Antibody edits against a Ruminococcus acyl-CoA thioesterase, mutant by mutant

The target is an acyl-CoA thioesterase from Ruminococcus sp.; the chain shown may be one domain of it.

Target sequence: MNIIKPYERKVFFYETDKMSIMHHSNYIRIFEETRVDFLRQAGMPFGVIEDSGLMMPVLSVECRYKSPLHFDEQFAVYPLITKFNGVSLCLSYKVISRDSGRLCAEGTSSHCFTDLSLKPVRTKHSHPEIYQIFADYTGVEITD

Starting antibody Fv, heavy chain (HC) and light chain (LC), each numbered straight along its own sequence: VH: EVQLVESGGGLVQPGGSLRLSCAASEFSINIYAMSWVRQAPGKGLEWVSVIDSEGKTDYADSVKGRFTISRDSSKNTLYLQMNSLRAEDTAVYYCARQSGIPIFAYWGQGTLVTVSS VL: DIQMTQPPSPLFASVGDRVTITCRASQSIQILLAWYQQKPGKAPKLLIYKADTLQSGVPSRFSGSGSETEFTLTISSLQPDDFATYYCQQFREYPLTFGQGTKVEIK

Co-folded model of the target and the binder:
């Protein structure tokens, strides 16, 4: 359908610390899950991108922690493509508890597109269909 | 160049059935979400139905339960099965390819469906 | 469902005029709006998407603006080829919905 919905799941037991609170490092993995889910919904799953000879390495990730998530708590992650120029890609993330409605975390990530040898690629010409997916979703806010 | 060619329109009585076809060229029909959009004579555009790359479908309320969107990847063709046709279904029916977002940069020429006694 | 409303048609204009067509959404659609041009007997042609982004191959005299519920298509200097009907379309949610169209006619 190509109208993107937030990524949702529950906090798993193994993701929590001694106080049953989501360990801060797991938010970075959750951001990756969100990107994978986003691309699947957009009709360009990661497997298709990789089979075309592209890689999308992460250059940076940042997370700000606002409120804890507890074991078995339901949460949603709202991605936003904030910048895309065919070579570089930036996203932001908001993590919202479905149980409390609180903003639990905010994050950003930056990426580039490369070939299989990790050399930068200009996707507009080499992979126009992949380019167009990211261009189409730039600035598009995800809602329920 | 991308082309979409509709066929199967015509005159049909109320309560009748008709199947529209949309032959696609220069792209695979199952990679993009595909929609039917109709326009009654002298009226505006109305979205009718979509099928996405995973085969998931949706319909406008006015046609839900009567129309079925489908595709055949071996023939690179989109279909709209229209059952229990009503006078208000009279329109030019366009086949359209969605972008990654639900906008339509590629349209067929349209096929006219007339539902009349 | 999200209703899209365009002002009553027709809108009369002369070659060279600045033409402004408005579109209102019944609820916020952020920037998730497209504009189409349609001439009699032809399929619609995409002009603008995401409120202000010009589709490839569309003349630069066309521009779009707005967000949330109010949107504007502007033709900076109307050309003879621009006499047509213009539709807005929201793509925030299904069902996808169009405005009823604004026909630009020669004065």
């Amino acid at each position: 359908m190509n109208i993107i919905k937030p990524y949702e799941r529950k906090v798993f037991f193994y993701e929590t610390d001694k106080m049953s609170i989501m360990h801060h490092s797991n938010y970075i993995r959750i951001f990756e899950e969100t990107r994978v889910d986003f691309l699947r919904q957009a009709g360009m799953p990661f497997g298709v991108i990789e089979d075309s000879g592209l890689m999308m390495p992460v250059l940076s990730v940042e997370c700000r922690y606002k409120s804890p998530l507890h074991f078995d708590e339901q949460f949603a992650v709202y991605p936003l493509i904030t910048k895309f120029n065919g070579v570089s890609l930036c996203l932001s993330y908001k993590v919202i508890s479905r149980d409390s409605g609180r903003l639990c975390a905010e994050g950003t990530s930056s990426h580039c597109f490369t070939d299989l040898s990790l050399k930068p690629v200009r996707t507009k010409h080499s992979h126009p269909e992949i380019y167009q997916i990211f261009a189409d979703y730039t600035g598009v806010e995800i809602t329920d | 160049e991308v082309q979409l060619v509709e066929s199967g329109g015509g005159l049909v009585q109320p309560g009748g059935s008709l199947r529209l076809s949309c032959a696609a060229s220069e792209f695979s029909i199952n990679i993009y979400a595909m929609s039917w959009v109709r326009q009654a004579p002298g009226k505006g555009l109305e979205w009718v139905s979509v099928i996405d790359s995973e085969g998931k479908t949706d319909y406008a309320d006015s046609v839900k339960g009567r129309f079925t969107i489908s595709r055949d990847s071996s023939k690179n063709t989109l279909y709209l099965q229209m059952n229990s046709l009503r006078a208000e279904d009279t329109a030019v029916y366009y086949c359209a390819r969605q972008s990654g977002i639900p906008i339509f940069a590629y349209w067929g020429q349209g096929t006219l469906v007339t539902v009349s006694s | 469902d999200i209703q899209m409303t365009q002002p009553p048609s027709p809108l009369f204009a002369s070659v060279g005029d600045r033409v402004t067509i408005t579109c209102r959404a019944s609820q916020s659609i952020q920037i998730l709006l497209a504009w189409y041009q349609q001439k009699p007997g032809k399929a619609p042609k995409l002009l603008i998407y995401k409120a202000d982004t010009l589709q490839s191959g569309v003349p630069s005299r066309f521009s779009g603006s707005g967000s949330e519920t109010e949107f504007t298509l502007t033709i900076s200097s109307l050309q003879p080829d621009d006499f047509a009907t213009y539709y807005c379309q929201q793509f925030r949610e299904y069902p996808l919905t169009f405005g009823q169209g604004t026909k630009v006619e020669i004065k």

All structures and effects described here were computed from modelled interfaces, and none was measured in an experiment.

The first mutant combined HC Y32→L in CDR-H1 with HC S99→R in CDR-H3. It is predicted to bind more tightly than the starting antibody, so it became the reference. Y32 had hydrogen-bonded to the target's E129, and L32 only grazed the target's I133. S99 had made slight contact with the target's N2 and D136, whereas R99 formed a salt bridge with D136 and packed against Q132. HC R97, which was not edited, also picked up a salt bridge with E129. The likely reason is charge: this side of the target is acidic, and an arginine can pair with it. The two edits came together, so the gain can't be divided between them here.

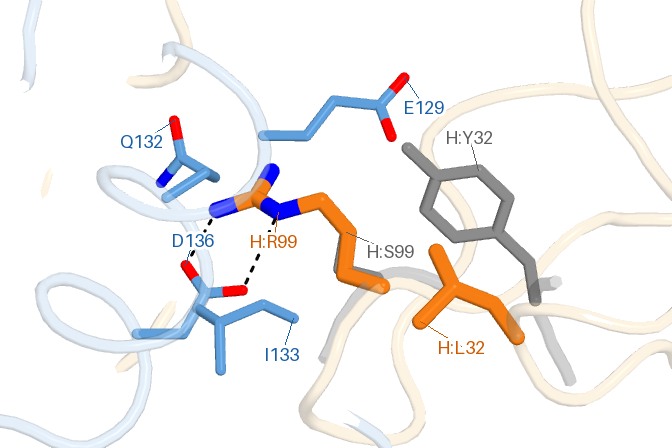
Close-up of HC Y32→L and S99→R with the target's E129, Q132, I133 and D136; old side chains are gray, new ones orange and target residues blue. Dashes in these pictures mark polar contacts in a single prediction; the text goes by what most predictions agree on, which may be fewer bonds.

The next mutant changed two light-chain residues, LC Y49→W in the framework beside CDR-L2 and LC R92→W in CDR-L3. The calculation strongly disfavored it, and the reference stayed put. In the reference, Y49 hydrogen-bonded to the target's Q132 and R92 to its T143. With tryptophan at both positions, the model could not place either side chain reliably against the target. Tryptophan is bulkier than what it replaced, and it may simply fit poorly at one or both sites.

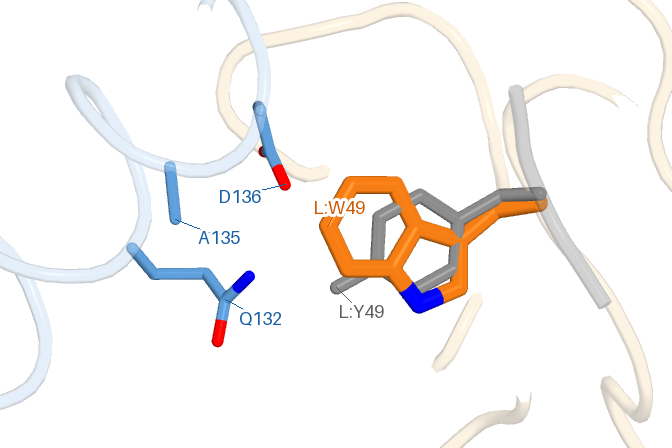
Close-up of LC Y49→W with the target's Q132, A135 and D136.

HC S53→Y in CDR-H2 was then paired with HC I101→L in CDR-H3. The modelled interaction got stronger, and this mutant became the new reference. S53 had done little more than brush the target's G43. Y53 packed over the target's R40, G43 and P45, and its side chain hydrogen-bonded to the backbone of R40. At 101, both isoleucine and leucine packed against the target's D136 and Y137, so the contacts changed far more at 53. A large aromatic ring that can also hydrogen-bond probably suits this patch better than a small serine, though no mutant separated the two edits. Some light-chain packing on the target's V140 and E141 was lost along the way.

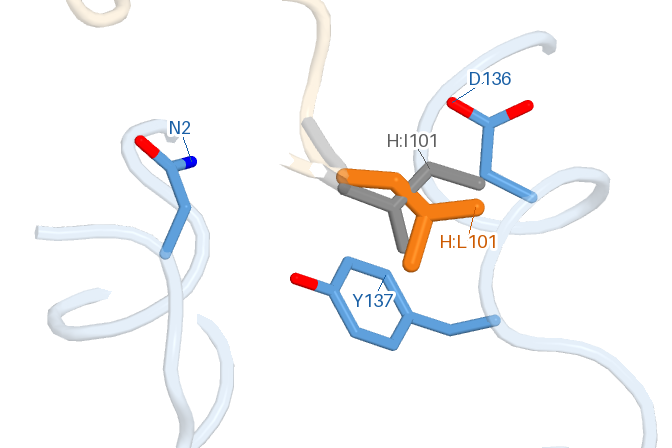
Close-up of HC I101→L with the target's N2, D136 and Y137.

Two CDR-H3 edits followed, HC R99→Q plus HC P102→Q. Together they are predicted to weaken binding, and the reference was kept. R99 had held a salt bridge with the target's D136, packed on Q132 and hydrogen-bonded through its own backbone to N2. Q99 kept only a hydrogen bond to D136. Q102 still packed on the target's N2 and I3, as P102 had, and even added a hydrogen bond to the backbone of N2. The extra bond did not rescue the pair. Glutamine is neutral, so the lost charge pairing at 99 is a plausible cause.

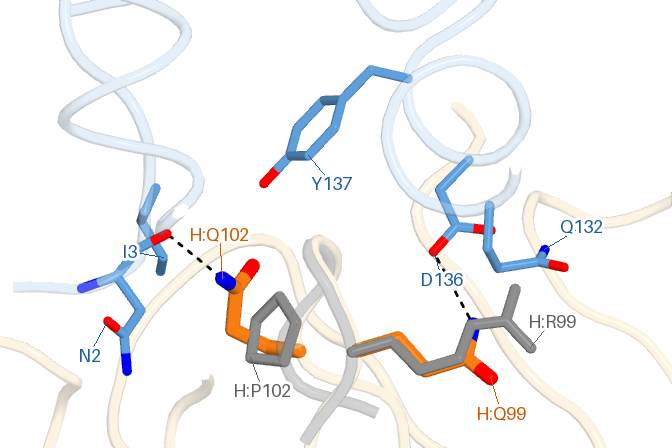
Close-up of HC R99→Q and P102→Q with the target's N2, I3, Q132, D136 and Y137.

HC P102→V tested that CDR-H3 position by itself. This mutant is predicted to bind more weakly than the reference, which therefore did not change. V102 packed on the target's N2 and I3 just as P102 did, so its direct contacts don't account for the drop. What disappeared lay elsewhere: HC I31 came off the target's M44, L32 off G43, and Y53 off P45. Proline is the more rigid residue, and losing that stiffness may have let the loop settle differently.

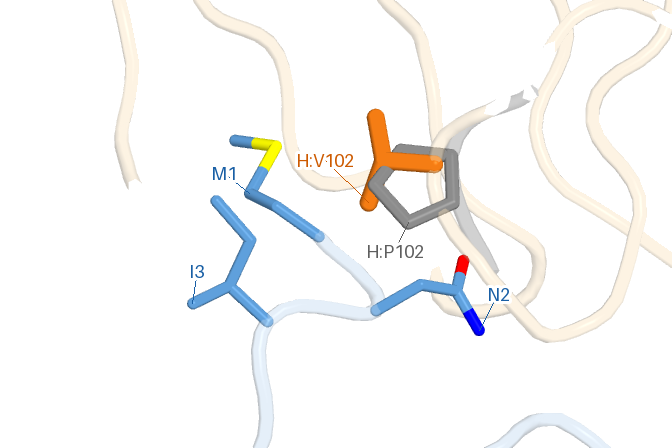
Close-up of HC P102→V with the target's M1, N2 and I3.

Next came a single edit in CDR-H1, HC I31→T. It is favored by the calculation and was carried forward as the new reference. On contacts alone this is a surprise. I31 had packed on the target's M44, while the smaller, more polar T31 made only marginal contact with G43, and neighboring L32 lost its packing on G43 too. The listed contacts don't explain the gain; they show only that the packing on M44 was not needed for a better prediction.

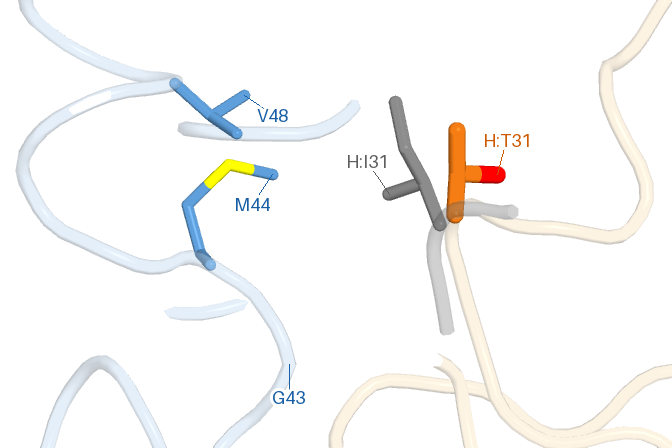
Close-up of HC I31→T with the target's G43, M44 and V48.

LC L96→G, in CDR-L3, gave a mutant predicted to bind far more weakly, and the reference held. Neither L96 nor G96 touched the target in any steady way, so the effect looks indirect. Several heavy-chain contacts with the target's M1 vanished: packing by V50 and K56, and the hydrogen bond from D52 to the M1 backbone. Glycine removes a greasy side chain and makes the backbone more flexible, which could have disturbed the antibody's own shape.

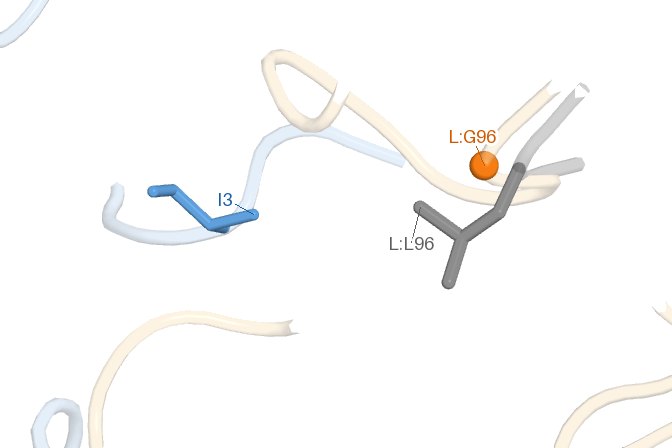
Close-up of LC L96→G with the target's I3.

The same loop was changed again with LC R92→Y plus LC L96→F. This pair was heavily disfavored, leaving the reference as it was. Y92 lost the hydrogen bond R92 had made to the target's T143 and only skimmed I3 and T143. F96 did gain packing on the target's I3, but HC V50 lost its packing on M1. A new greasy contact was evidently not enough. F96 is larger than L96 and may have pushed the loop out of place, but the pair doesn't show which edit did the harm.

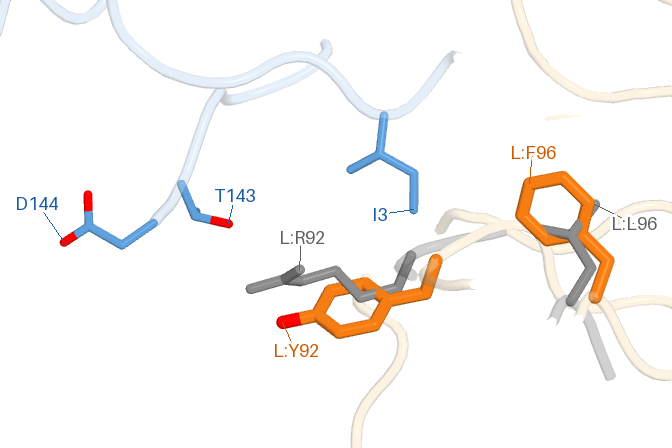
Close-up of LC R92→Y and L96→F with the target's I3, T143 and D144.

HC L32→I in CDR-H1 was then joined to LC R92→K in CDR-L3. The prediction hardly moved, so the reference was retained. L32 had made only light contact with the target's A42, G43 and I133, and I32 made none that lasted. K92 gave up the hydrogen bond to the target's T143 and stayed loosely near I3 and T143. Both are conservative swaps, one greasy residue for another and one positive charge for another, which fits the flat result. It also suggests that the bond to T143 matters less than it appears to.

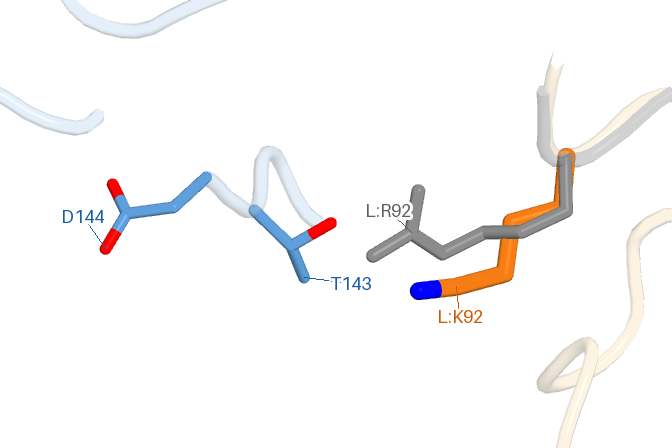
Close-up of LC R92→K with the target's T143 and D144.

The following mutant carried LC L32→I in CDR-L1 and LC Y49→E in the framework. The modelled interaction got much weaker, and the reference survived. At 32, the side chain moved from a faint touch on the target's V140 to a faint touch on E141. The change at 49 was more drastic: Y49's hydrogen bond to the target's Q132 was gone, and E49 sat near D136, another negative charge. Repulsion between the two acids is the likeliest cause. HC R99 and G100 gained contacts with D136, but these did not make up for it.

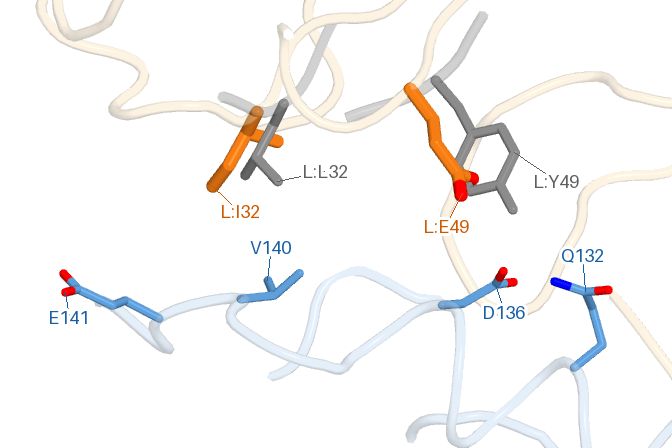
Close-up of LC L32→I and Y49→E with the target's Q132, D136, V140 and E141.

Two acids were introduced next, LC L32→D in CDR-L1 and LC F91→D in CDR-L3. The calculation disfavored the pair, and the reference was unchanged. The direct contacts were slight before and after: position 32 near the target's V140, position 91 near its I3. Both target residues are greasy, so a charged aspartate is a poor neighbor for either, which may be the reason. HC K56 also lost its packing on the target's M1 and ended up near R40, a like charge.

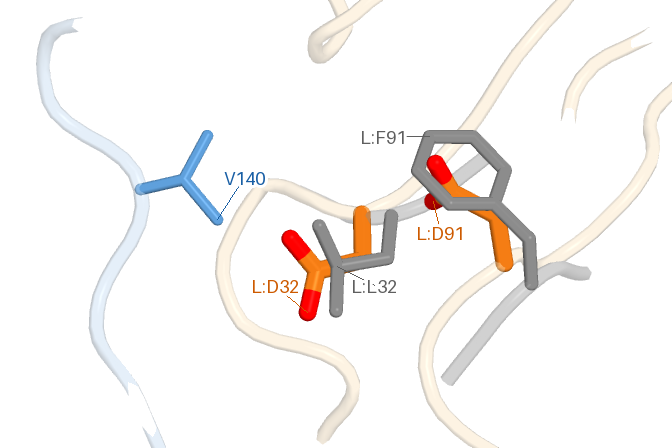
Close-up of LC L32→D and F91→D with the target's V140.

HC R99→S put the original serine back in CDR-H3, with every other residue as in the reference. It is predicted to weaken binding, so R99 stayed. S99 lost both the salt bridge with the target's D136 and the packing on Q132, and only touched N2 and D136 in passing. HC R97 let go of the target's E129 as well. LC Y49 gained a hydrogen bond to D136, but that fell short of compensating. Serine is short and uncharged, so it can't replace arginine's reach or charge. This mutant isolates the position and supports R99 on its own merits.

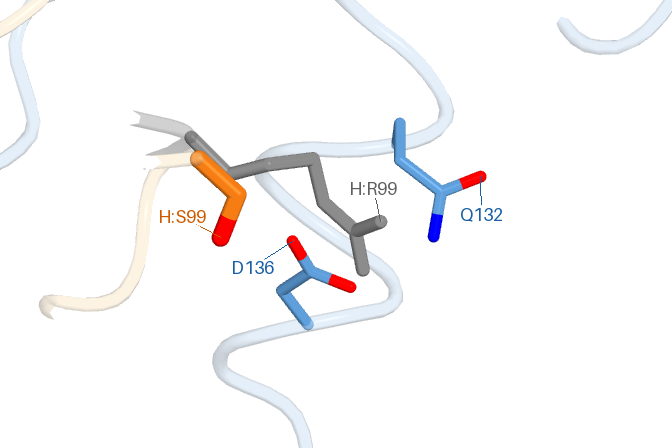
Close-up of HC R99→S with the target's Q132 and D136.

CDR-H2 was edited at two places at once, HC D52→E and HC E54→L. The mutant is predicted to bind much more weakly, and the reference remained. D52 had packed on the target's M1 and hydrogen-bonded to its backbone; the longer E52 lost both and only brushed N2 and I3. L54 still packed on the target's R40, but without the salt bridge E54 had made. Losing a negative charge opposite an arginine is a sensible explanation, though the change at 52 may have cost just as much.

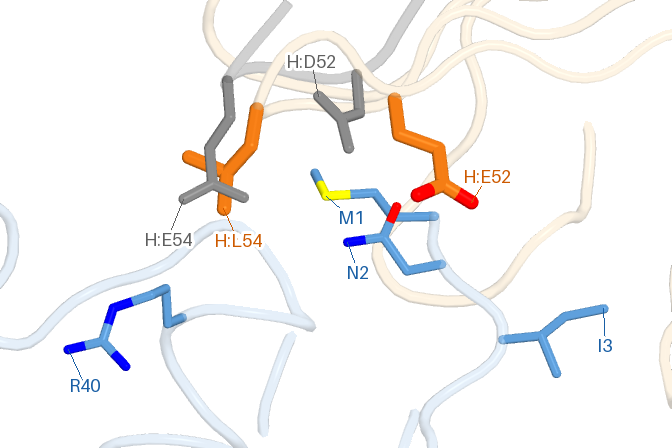
Close-up of HC D52→E and E54→L with the target's M1, N2, I3 and R40.

HC Q98→K plus HC R99→N shifted the positive charge one place along CDR-H3. The result is disfavored, and the reference was not replaced. K98 did form a salt bridge with the target's D136, where Q98 had barely met M1. N99, however, had only weak contacts with E129, I133 and D136, and HC R97 lost its salt bridge with E129. A positive charge near D136 seems to be worth less from 98 than from 99, perhaps because the short, neutral N99 leaves too little behind.

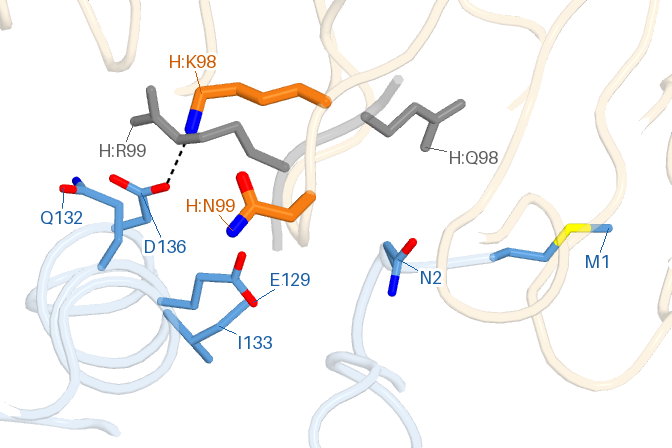
Close-up of HC Q98→K and R99→N with the target's M1, N2, E129, Q132, I133 and D136.

The best design overall is therefore the mutant that added HC I31→T. It differs from the start by HC I31→T, Y32→L, S53→Y, S99→R and I101→L, and is predicted to bind far more tightly than the starting antibody.

Final antibody Fv, HC and LC: VH: EVQLVESGGGLVQPGGSLRLSCAASEFSINTLAMSWVRQAPGKGLEWVSVIDYEGKTDYADSVKGRFTISRDSSKNTLYLQMNSLRAEDTAVYYCARQRGLPIFAYWGQGTLVTVSS VL: DIQMTQPPSPLFASVGDRVTITCRASQSIQILLAWYQQKPGKAPKLLIYKADTLQSGVPSRFSGSGSETEFTLTISSLQPDDFATYYCQQFREYPLTFGQGTKVEIK

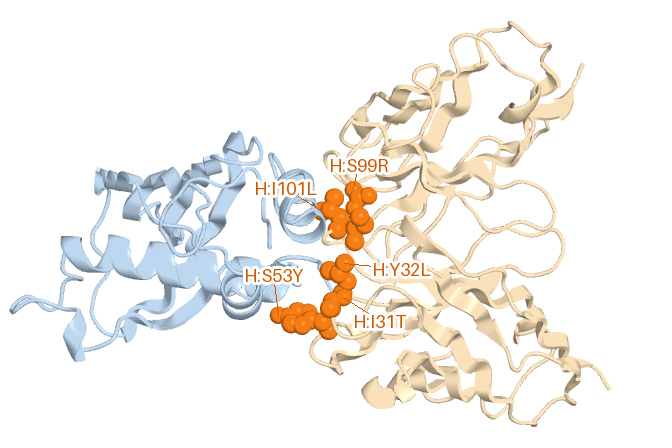
The whole final complex, with the target in pale blue, the antibody in pale orange and the side chains that differ from the start as orange spheres.

For this target, the predictions favor a positively charged CDR-H3 facing the acidic D136 and E129. Arginine at HC 99 is the best-supported choice: serine alone was worse, and glutamine and asparagine were worse in pairs. HC R97 pairs with E129 in the final model but was never edited. At HC 102, proline is preferred over valine, and probably over glutamine.

In CDR-H2, the predictions favor a large aromatic at HC 53 over the target's R40, G43 and P45, an acid at 54 to pair with R40, and a compact aspartate at 52 to hold M1. Each of these was tested only alongside another edit. In CDR-H1, threonine beat isoleucine at 31 for reasons the contacts don't reveal, while leucine and isoleucine at 32 look interchangeable.

On the light chain, keep Y49 near the target's Q132, and avoid an acid there, close to D136. At 92, a flexible positive residue looks safer than a bulky aromatic. L96 is worth keeping even though it doesn't touch the target, since glycine alone was much worse. Aspartates beside the greasy V140 and I3 are best avoided too, though 32 and 91 were never tested separately.